# Refining a minibinder against a PadR family regulator

The target was Transcription regulator PadR N-terminal domain-containing protein.

Target sequence: MSKSDDKGYNTHPNGDSTDAQLVSHELQEFADLTAFQRDILQILSNEDDQEAYGLRTKRQLETLYGAEVNHGRLYPNLDQLVEEGLIAKSELDKRTNNYALTELAAELLDQRRAWERGEE

Starting minibinder, 91 residues: SSETYKKLLKVLKENPDYIIENLPEMGITSEDSIYQSFVFISAKLVVKESEDEDEEIDPYDLAEELMKDEELSDLIEEFFPVIYEKVKELQ

Predicted complex (target, then binder):
Amino acid sequence: MSKSDDKGYNTHPNGDSTDAQLVSHELQEFADLTAFQRDILQILSNEDDQEAYGLRTKRQLETLYGAEVNHGRLYPNLDQLVEEGLIAKSELDKRTNNYALTELAAELLDQRRAWERGEE
Amino acid sequence: SSETYKKLLKVLKENPDYIIENLPEMGITSEDSIYQSFVFISAKLVVKESEDEDEEIDPYDLAEELMKDEELSDLIEEFFPVIYEKVKELQ
């Protein structure tokens, strides 16, 4: 049984608690996403260059769930995430759309992970 | 390959109603997204047409081939407008 001395951090140089005062509207927007939409963002964040086209995104979601992901579910959710500014849509070639995380979404995912670790 | 071309042509001719029924609704998706769905459904049908005992064909890899190969993509582009027009009529 090892004891960790957690009280070594009680210096009081900070007079500002900006994190508690800055309730991020972005974090609330992230929490309002469905689990499916958050999984899409996570999958894109795991990709090289944080981008993928729709069929690759579908493939990765199916690997995660171990079950088929419906076309009619995936694409409207991708378009909603584009509308909300969390991913950016571009055309690559021949009607192939690429979806890339925005900087906002990448940061929100990092903040969400940190929040989840703090709750444990 | 020419065998993939023949299978693609066959499934596109034989399964128009199935393809239309499985495309997403136009009111909730863009034309490009419907195109991507069409390519994937076509790839799944080609995989189904292929009884490949020795090799697993990943429909995602085949869908990528259908979009990249000039001959196969030309065939996709030949059929897509007809399918898309029918989907528009049903909305």
């Amino acid at each position: 049984m090892s004891k960790s001395d957690d009280k070594g951090y009680n210096t009081h140089p900070n007079g500002d608690s900006t994190d508690a005062q800055l309730v991020s509207h972005e974090l609330q927007e992230f929490a309002d996403l469905t689990a499916f939409q958050r999984d899409i963002l996570q999958i894109l964040s795991n990709e090289d260059d944080q981008e993928a086209y729709g069929l690759r995104t579908k493939r990765q979601l199916e690997t995660l769930y171990g079950a088929e992901v419906n076309h009619g579910r995936l694409y409207p959710n991708l378009d909603q995430l584009v509308e909300e500014g969390l991913i950016a849509k571009s055309e690559l070639d021949k009607r192939t759309n690429n979806y890339a995380l925005t900087e906002l979404a990448a940061e929100l995912l990092d903040q969400r992970r940190a929040w989840e670790r703090g709750e444990e | 390959s020419s065998e993939t071309y023949k299978k693609l042509l066959k499934v596109l001719k034989e399964n128009p109603d199935y393809i239309i029924e499985n495309l997403p609704e136009m009111g909730i998706t863009s034309e490009d997204s419907i195109y991507q769905s069409f390519v994937f459904i076509s790839a799944k049908l080609v995989v189904k047409e292929s009884e490949d005992e020795d090799e697993e064909i990943d429909p995602y890899d085949l869908a990528e081939e259908l979009m990249k190969d000039e001959e196969l993509s030309d065939l996709i582009e030949e059929f897509f407008p007809v399918i898309y027009e029918k989907v528009k009529e049903l909305q």

All structures, and each mutation's effect on binding, were computed rather than measured.

## Binder helices 2 and 3

The first variant combined Asp61Glu and Ala63Leu, and its predicted binding was weaker than that of the parent sequence, the best design so far. Binder Asp61 had formed a salt bridge with target Arg59, while Ala63 had grazed target Leu55. The larger side chains may have fitted poorly, but no reliable complex emerged to show this.

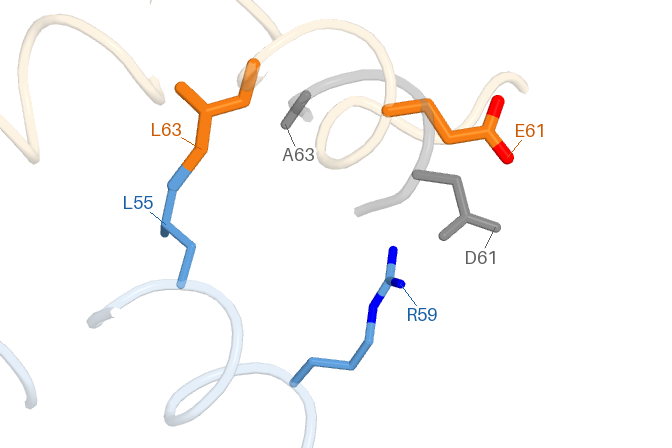
Ala63Leu and Asp61Glu near target Leu55 and Arg59, with old side chains gray, new ones orange and target residues blue. These views use one predicted model apiece and draw its polar contacts as dashes; only those that persist from model to model count as bonds in the text.

Glu31Asp with Ser33Glu was judged inconsequential for predicted binding and was not kept. Binder position 31 lost its salt bridge to target Arg95. The new Glu33 bridged to target Lys89 and hydrogen-bonded to Tyr99, but approached the target's negative Asp79, so gains and losses may have cancelled.

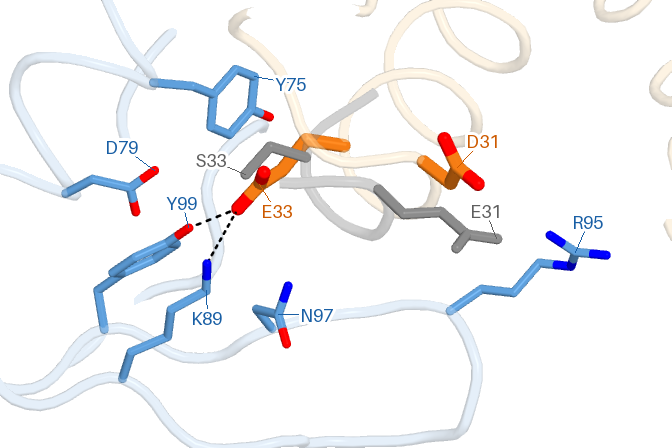
Ser33Glu and Glu31Asp among target Tyr75, Asp79, Lys89, Arg95 and Tyr99.

Phe40Tyr gave what was predicted to be a far better binder, which became the parent sequence. This helix 2 ring stayed against target Leu55 and His71 but left Lys58. Its hydroxyl gained no hydrogen bond, so the benefit may have come from a shift in fit: binder Ile28, Asp32 and Met67 now met target His71, Tyr75 and Tyr53, respectively.

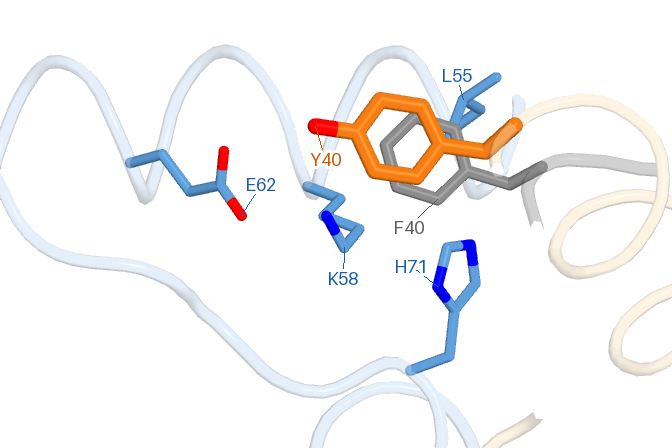
Phe40Tyr beside target Leu55, Lys58, Glu62 and His71.

Met26Phe with Tyr60Phe held the predicted advantage over the parent sequence, and both were carried forward. Binder position 26 still only brushed target Gly72. On helix 3, Phe60 gave up hydrogen bonds to target Lys58 and Glu62 but lay against both, along with Leu55 and Arg59. Long charged side chains have nonpolar stems, which plausibly suited a plain ring.

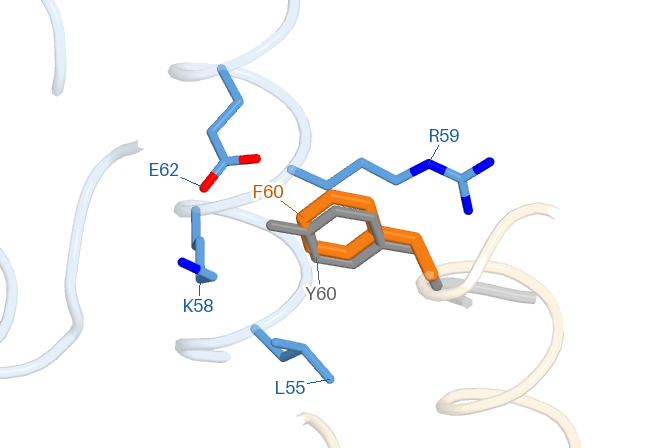
Tyr60Phe beside target Leu55, Lys58, Arg59 and Glu62.

## Around target Tyr53 and Arg95 to Asn97

Met67Ala with Glu77Ile greatly weakened predicted affinity. The pair removed the methionine that touched target Tyr53 and the charge that paired with target Arg95. Either loss could have mattered, and the variant could not be placed reliably.

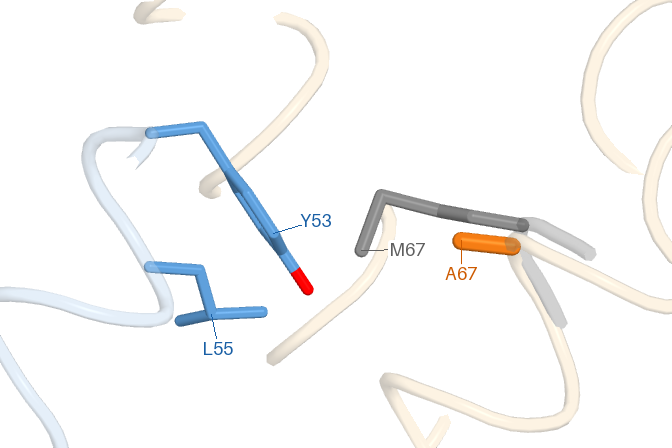
Met67Ala, overlaid on the earlier pose, near target Tyr53 and Leu55.

For Asp32Ser, computed affinity fell steeply. The binder's aspartate had hydrogen-bonded to target Tyr75 and the backbone of Asn97. Serine still bonded to Asn97 but lost Tyr75, suggesting that a short hydroxyl could not replace a carboxylate in this polar site.

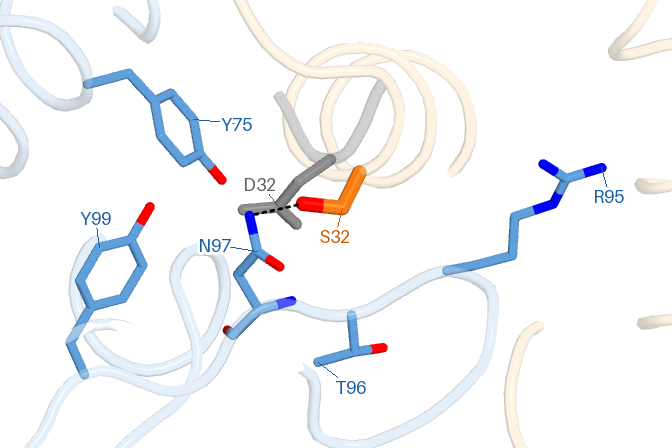
Asp32Ser among target Tyr75, Arg95, Thr96 and Asn97.

## The target helix bearing Leu55

With Glu49Leu and Phe60Tyr, modelled binding was far weaker than in the parent sequence. Binder position 49 made no lasting contact in either form. Tyr60 regained hydrogen bonds to target Lys58 and Glu62 but lost packing against them and Leu55. This again pointed to phenylalanine, although neither comparison changed position 60 alone.

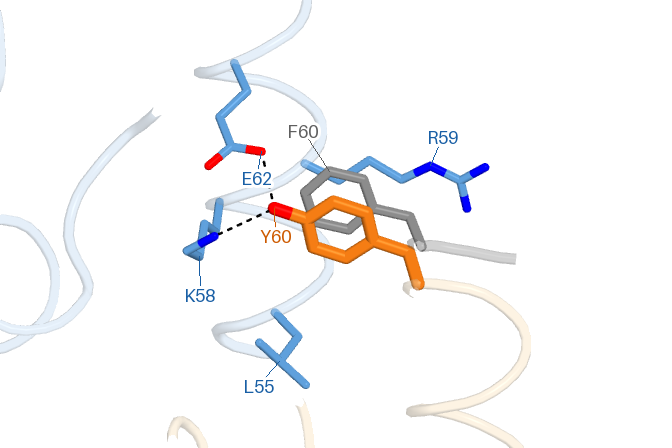
Phe60Tyr beside target Leu55, Lys58, Arg59 and Glu62.

## Binder helix 1, helix 2 and the loop between

The computed verdict on Pro24Asp was detrimental. Neither residue at this helix 1 position held a contact with the target, so the contacts did not explain the loss.

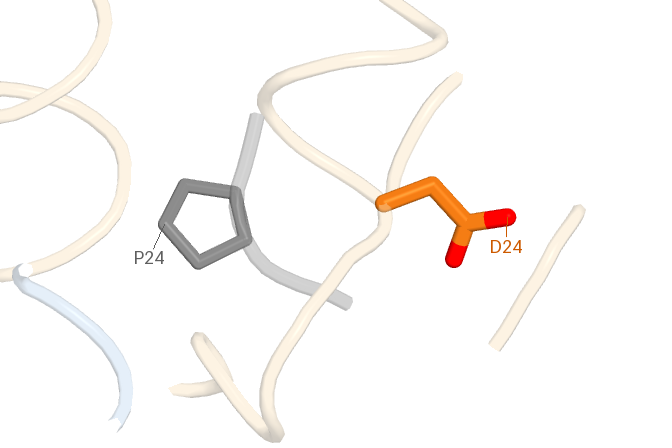
Pro24Asp, with the old binder overlaid on the new pose and no target residue close enough to draw.

Ile28Leu with Gln36Glu was expected to make a better binder and became the parent sequence. In the loop, Leu28 kept the contact with target His71. On helix 2, Glu36 retained a hydrogen bond to the backbone of target Leu55 and switched another from Thr96 to Tyr75; a carboxylate accepts such bonds well. Binder Pro24 also settled against target Asn70, His71 and Gly72. Neither mutation could be credited alone.

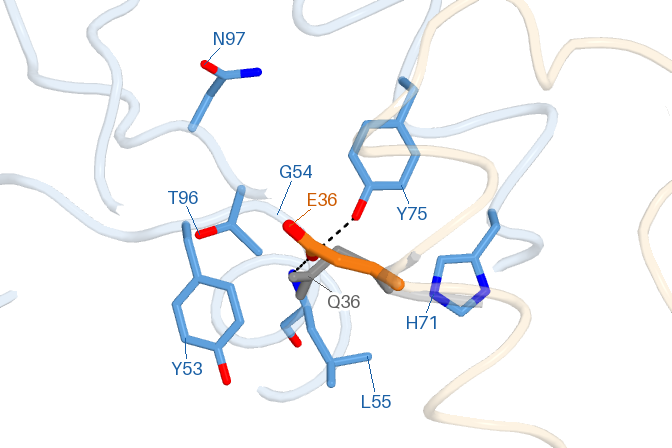
Gln36Glu among target Tyr53, Leu55, Tyr75 and Thr96.

Against Ser30Glu with Ser42Ala, the parent sequence held the predicted advantage. Neither serine had engaged the target steadily, and nor did Ala42. Glu30 only skimmed target Asp79 and Lys89, whose opposite charges offered an acid mixed prospects.

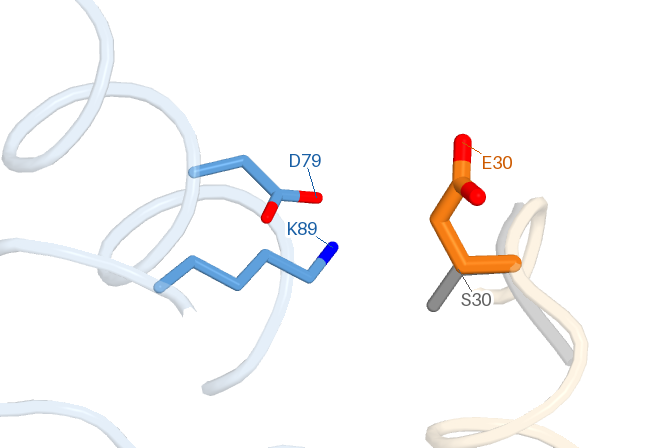
Ser30Glu near target Asp79 and Lys89.

## Binder helices 3 and 4

Phe60Asn with Glu77Asp sharply weakened predicted affinity, and no dependable complex emerged. Asparagine probably could not cover the target's Leu55 patch as the ring had, and the shorter aspartate may have struggled to reach target Arg95.

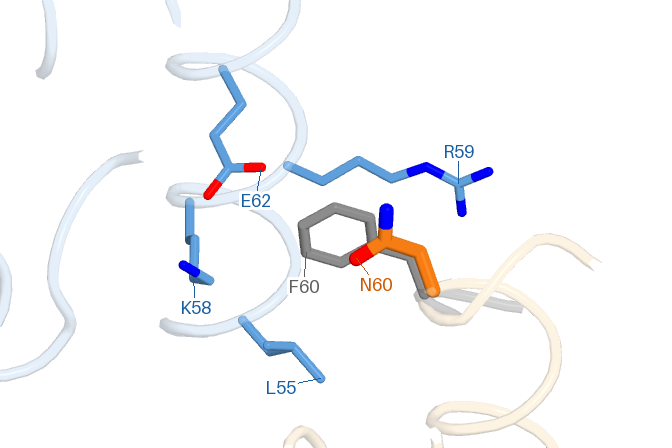
Phe60Asn, overlaid on the earlier pose, beside target Leu55, Lys58, Arg59 and Glu62.

For Ile76Leu, computed affinity dropped far below that of the parent sequence. Neither helix 4 side chain touched the target consistently, yet binder Asp32 traded target Tyr75 and Tyr99 for Lys89, and Pro24 left target Asn70. The different branching may have altered the binder's own packing and, through it, the interface.

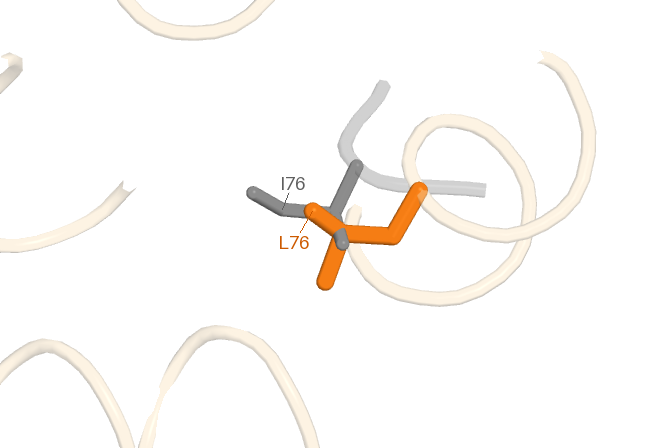
Ile76Leu, with no target residue close enough to draw.

## Target Asp79 and Lys89

With Ser30Glu alone, predicted binding was weaker than in the parent sequence. The glutamate formed a salt bridge with target Lys89 but sat near Asp79, while binder Asp32 lost its packing on target Tyr75. Repulsion and lost packing may have outweighed the new bridge.

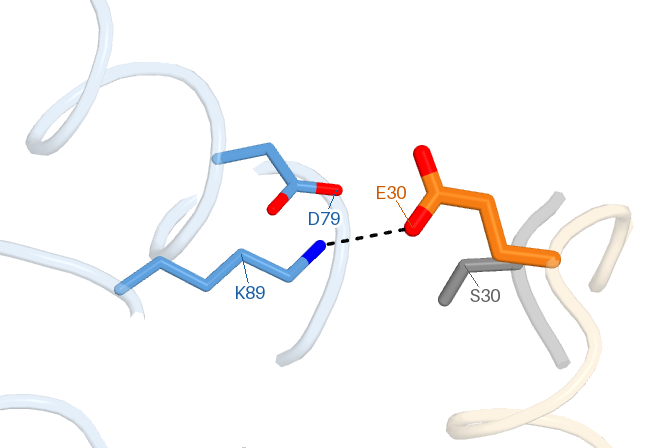
Ser30Glu with target Asp79 and Lys89.

## Around target Arg95

Phe60Met with Phe80Ile was judged severely detrimental to predicted binding. The pair stripped one ring from the target's Leu55 patch and another from target Arg95. Flat aromatic faces may have suited both surfaces better, but the variant's placement was too uncertain to tell.

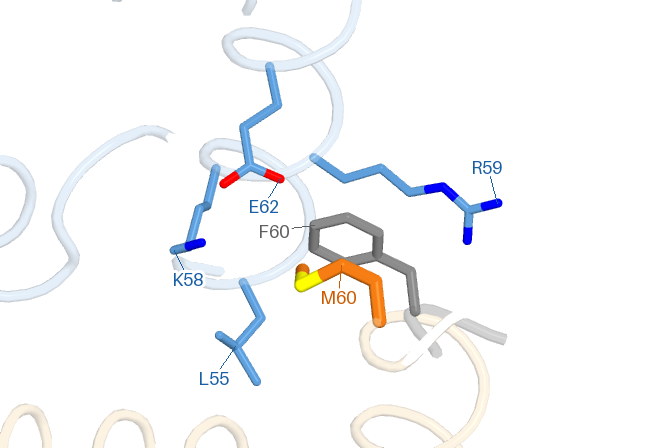
Phe60Met beside target Leu55, Lys58, Arg59 and Glu62.

Asp32Gln with Glu77Phe was expected to make a far worse binder. Gln32 lacked the aspartate's hydrogen bonds to target Asn97 and Tyr99, and Phe77 rested on target Arg95 without a salt bridge. Both stayed in contact, suggesting that packing alone was a poor substitute for the acids' polar interactions.

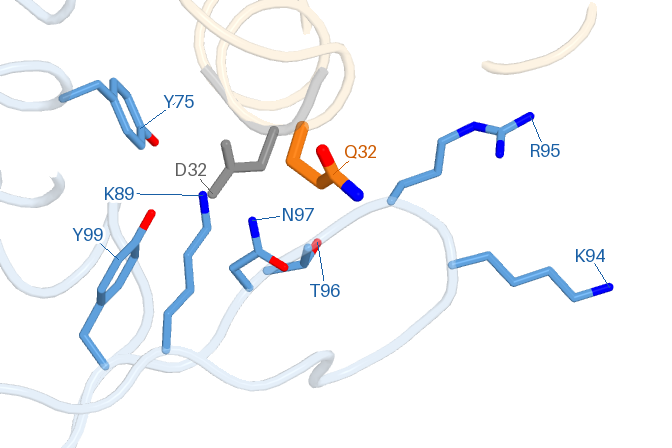
Asp32Gln among target Tyr75, Arg95, Thr96, Asn97 and Tyr99.

Against Glu64Tyr with Phe80Trp, the predicted advantage went to the parent sequence by a wide margin. Tyr64 gained packing on target Tyr53, and Trp80 stayed on target Arg95. However, binder Asp32 lost packing on target Tyr75 and Thr96, so the added bulk may have disturbed the fit elsewhere.

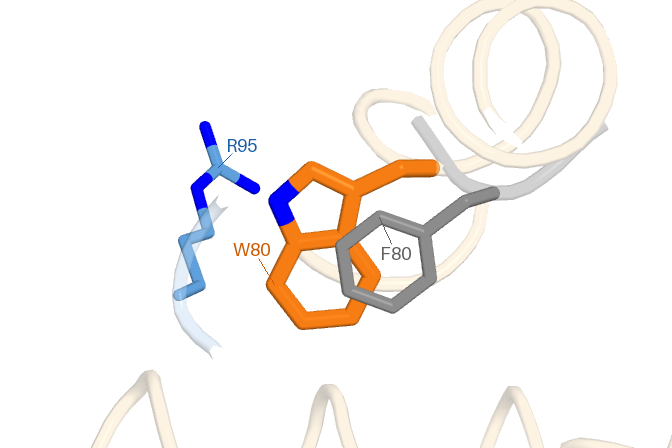
Phe80Trp beside target Arg95.

## Around target His71 and Tyr75

Ser33Val with Tyr40Arg greatly weakened computed affinity and left no trustworthy complex. Binder Ser33 had sat against target Tyr75, where branched valine may have been cramped. Arginine probably made a poor replacement for a ring beside target Leu55, His71 and the positive Lys58.

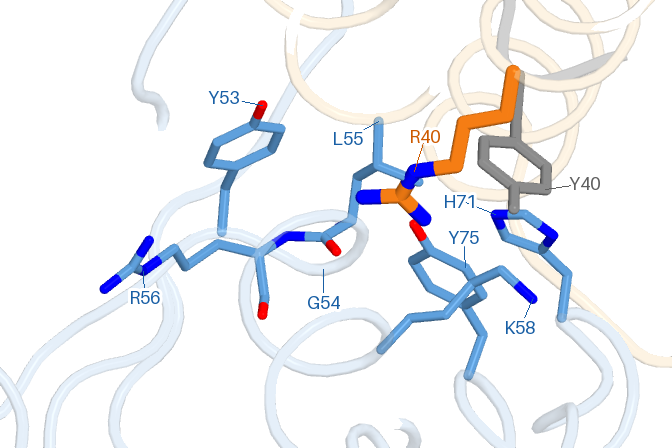
Tyr40Arg, overlaid on the earlier pose, near target Leu55, Lys58, His71 and Tyr75.

For Ser33Lys with Tyr40Lys, predicted affinity also fell steeply, again without a reliable placement. This fitted the idea that binder position 40 needed a ring rather than a positive charge, although both variants also replaced the small Ser33.

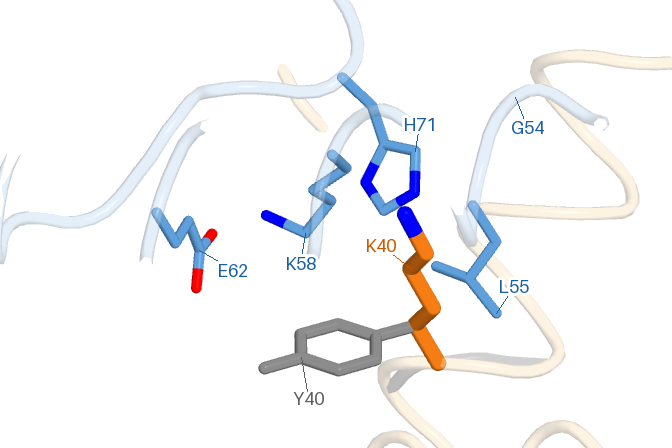
Tyr40Lys, overlaid on the earlier pose, near target Leu55, Lys58, Glu62 and His71.

With Pro24Val and Ser30Glu, modelled binding was stronger than in the parent sequence, and both were kept. Val24 gave up proline's contacts, but binder Phe26 now lay against target Asn70 and His71, and Leu28 reached target Tyr75. Glu30 merely grazed target Asp79. Since Ser30Glu alone had been unfavorable, valine apparently made the difference in this pairing, perhaps by letting its neighbors resettle. Removing proline was probably not enough, given the earlier Pro24Asp result.

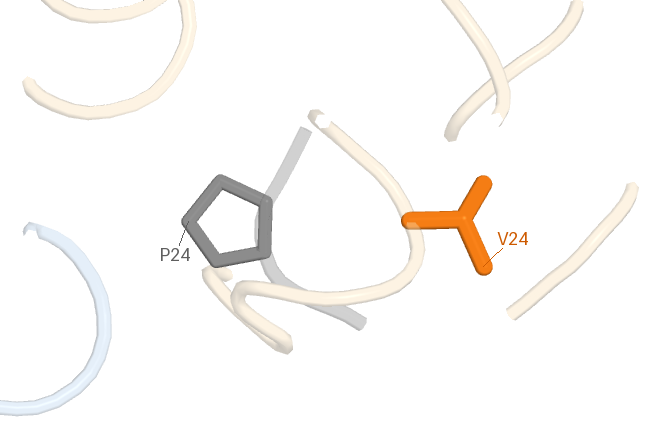
Pro24Val, with the old binder overlaid on the new pose and no target residue close enough to draw.

## The whole interface

That last variant was the best overall, with a confidently modelled interface and far better predicted binding than the start. It carried Pro24Val, Met26Phe, Ile28Leu, Ser30Glu, Gln36Glu, Phe40Tyr and Tyr60Phe.

Final sequence: SSETYKKLLKVLKENPDYIIENLVEFGLTEEDSIYESFVYISAKLVVKESEDEDEEIDPFDLAEELMKDEELSDLIEEFFPVIYEKVKELQ

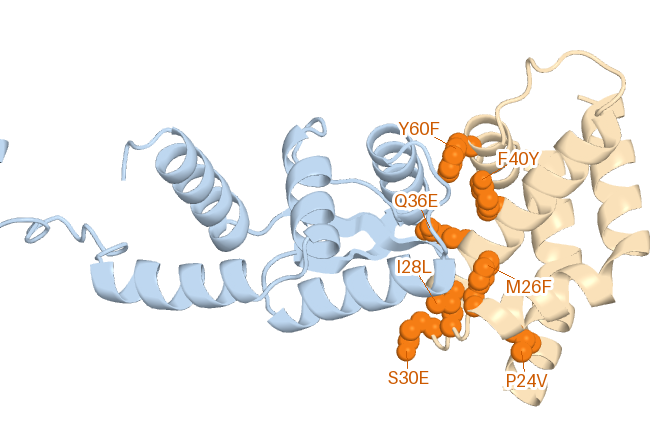
The final complex, with the target pale blue, the binder pale orange and side chains that differ from the start as orange spheres.

The predictions favored aromatic rings against the target helix bearing Leu55 and Lys58: tyrosine at binder position 40 and, less directly shown, phenylalanine at 60. They also favored acids in the polar site, with binder Asp32 meeting target Lys89 and Asn97, and Glu36 bonding to target Tyr75 and the backbone of Gly54 and Leu55.

In the preferred design, the binder's nonpolar Phe26 and Leu28 covered target His71, small Ser33 sat on target Tyr75, and Met67 met target Tyr53. Binder Glu31, Glu77 and Phe80 held target Arg95 through charge and packing, while binder Asp58 and Asp61 paired with target Arg59.

The predictions disfavored replacing Asp32, along with variants that lost the rings at binder positions 40 or 60 or altered Glu77 or Phe80. They also argued against adding an acid near target Asp79 on its own, and against assuming that a conservative mutation without target contacts, such as Ile76Leu, is harmless.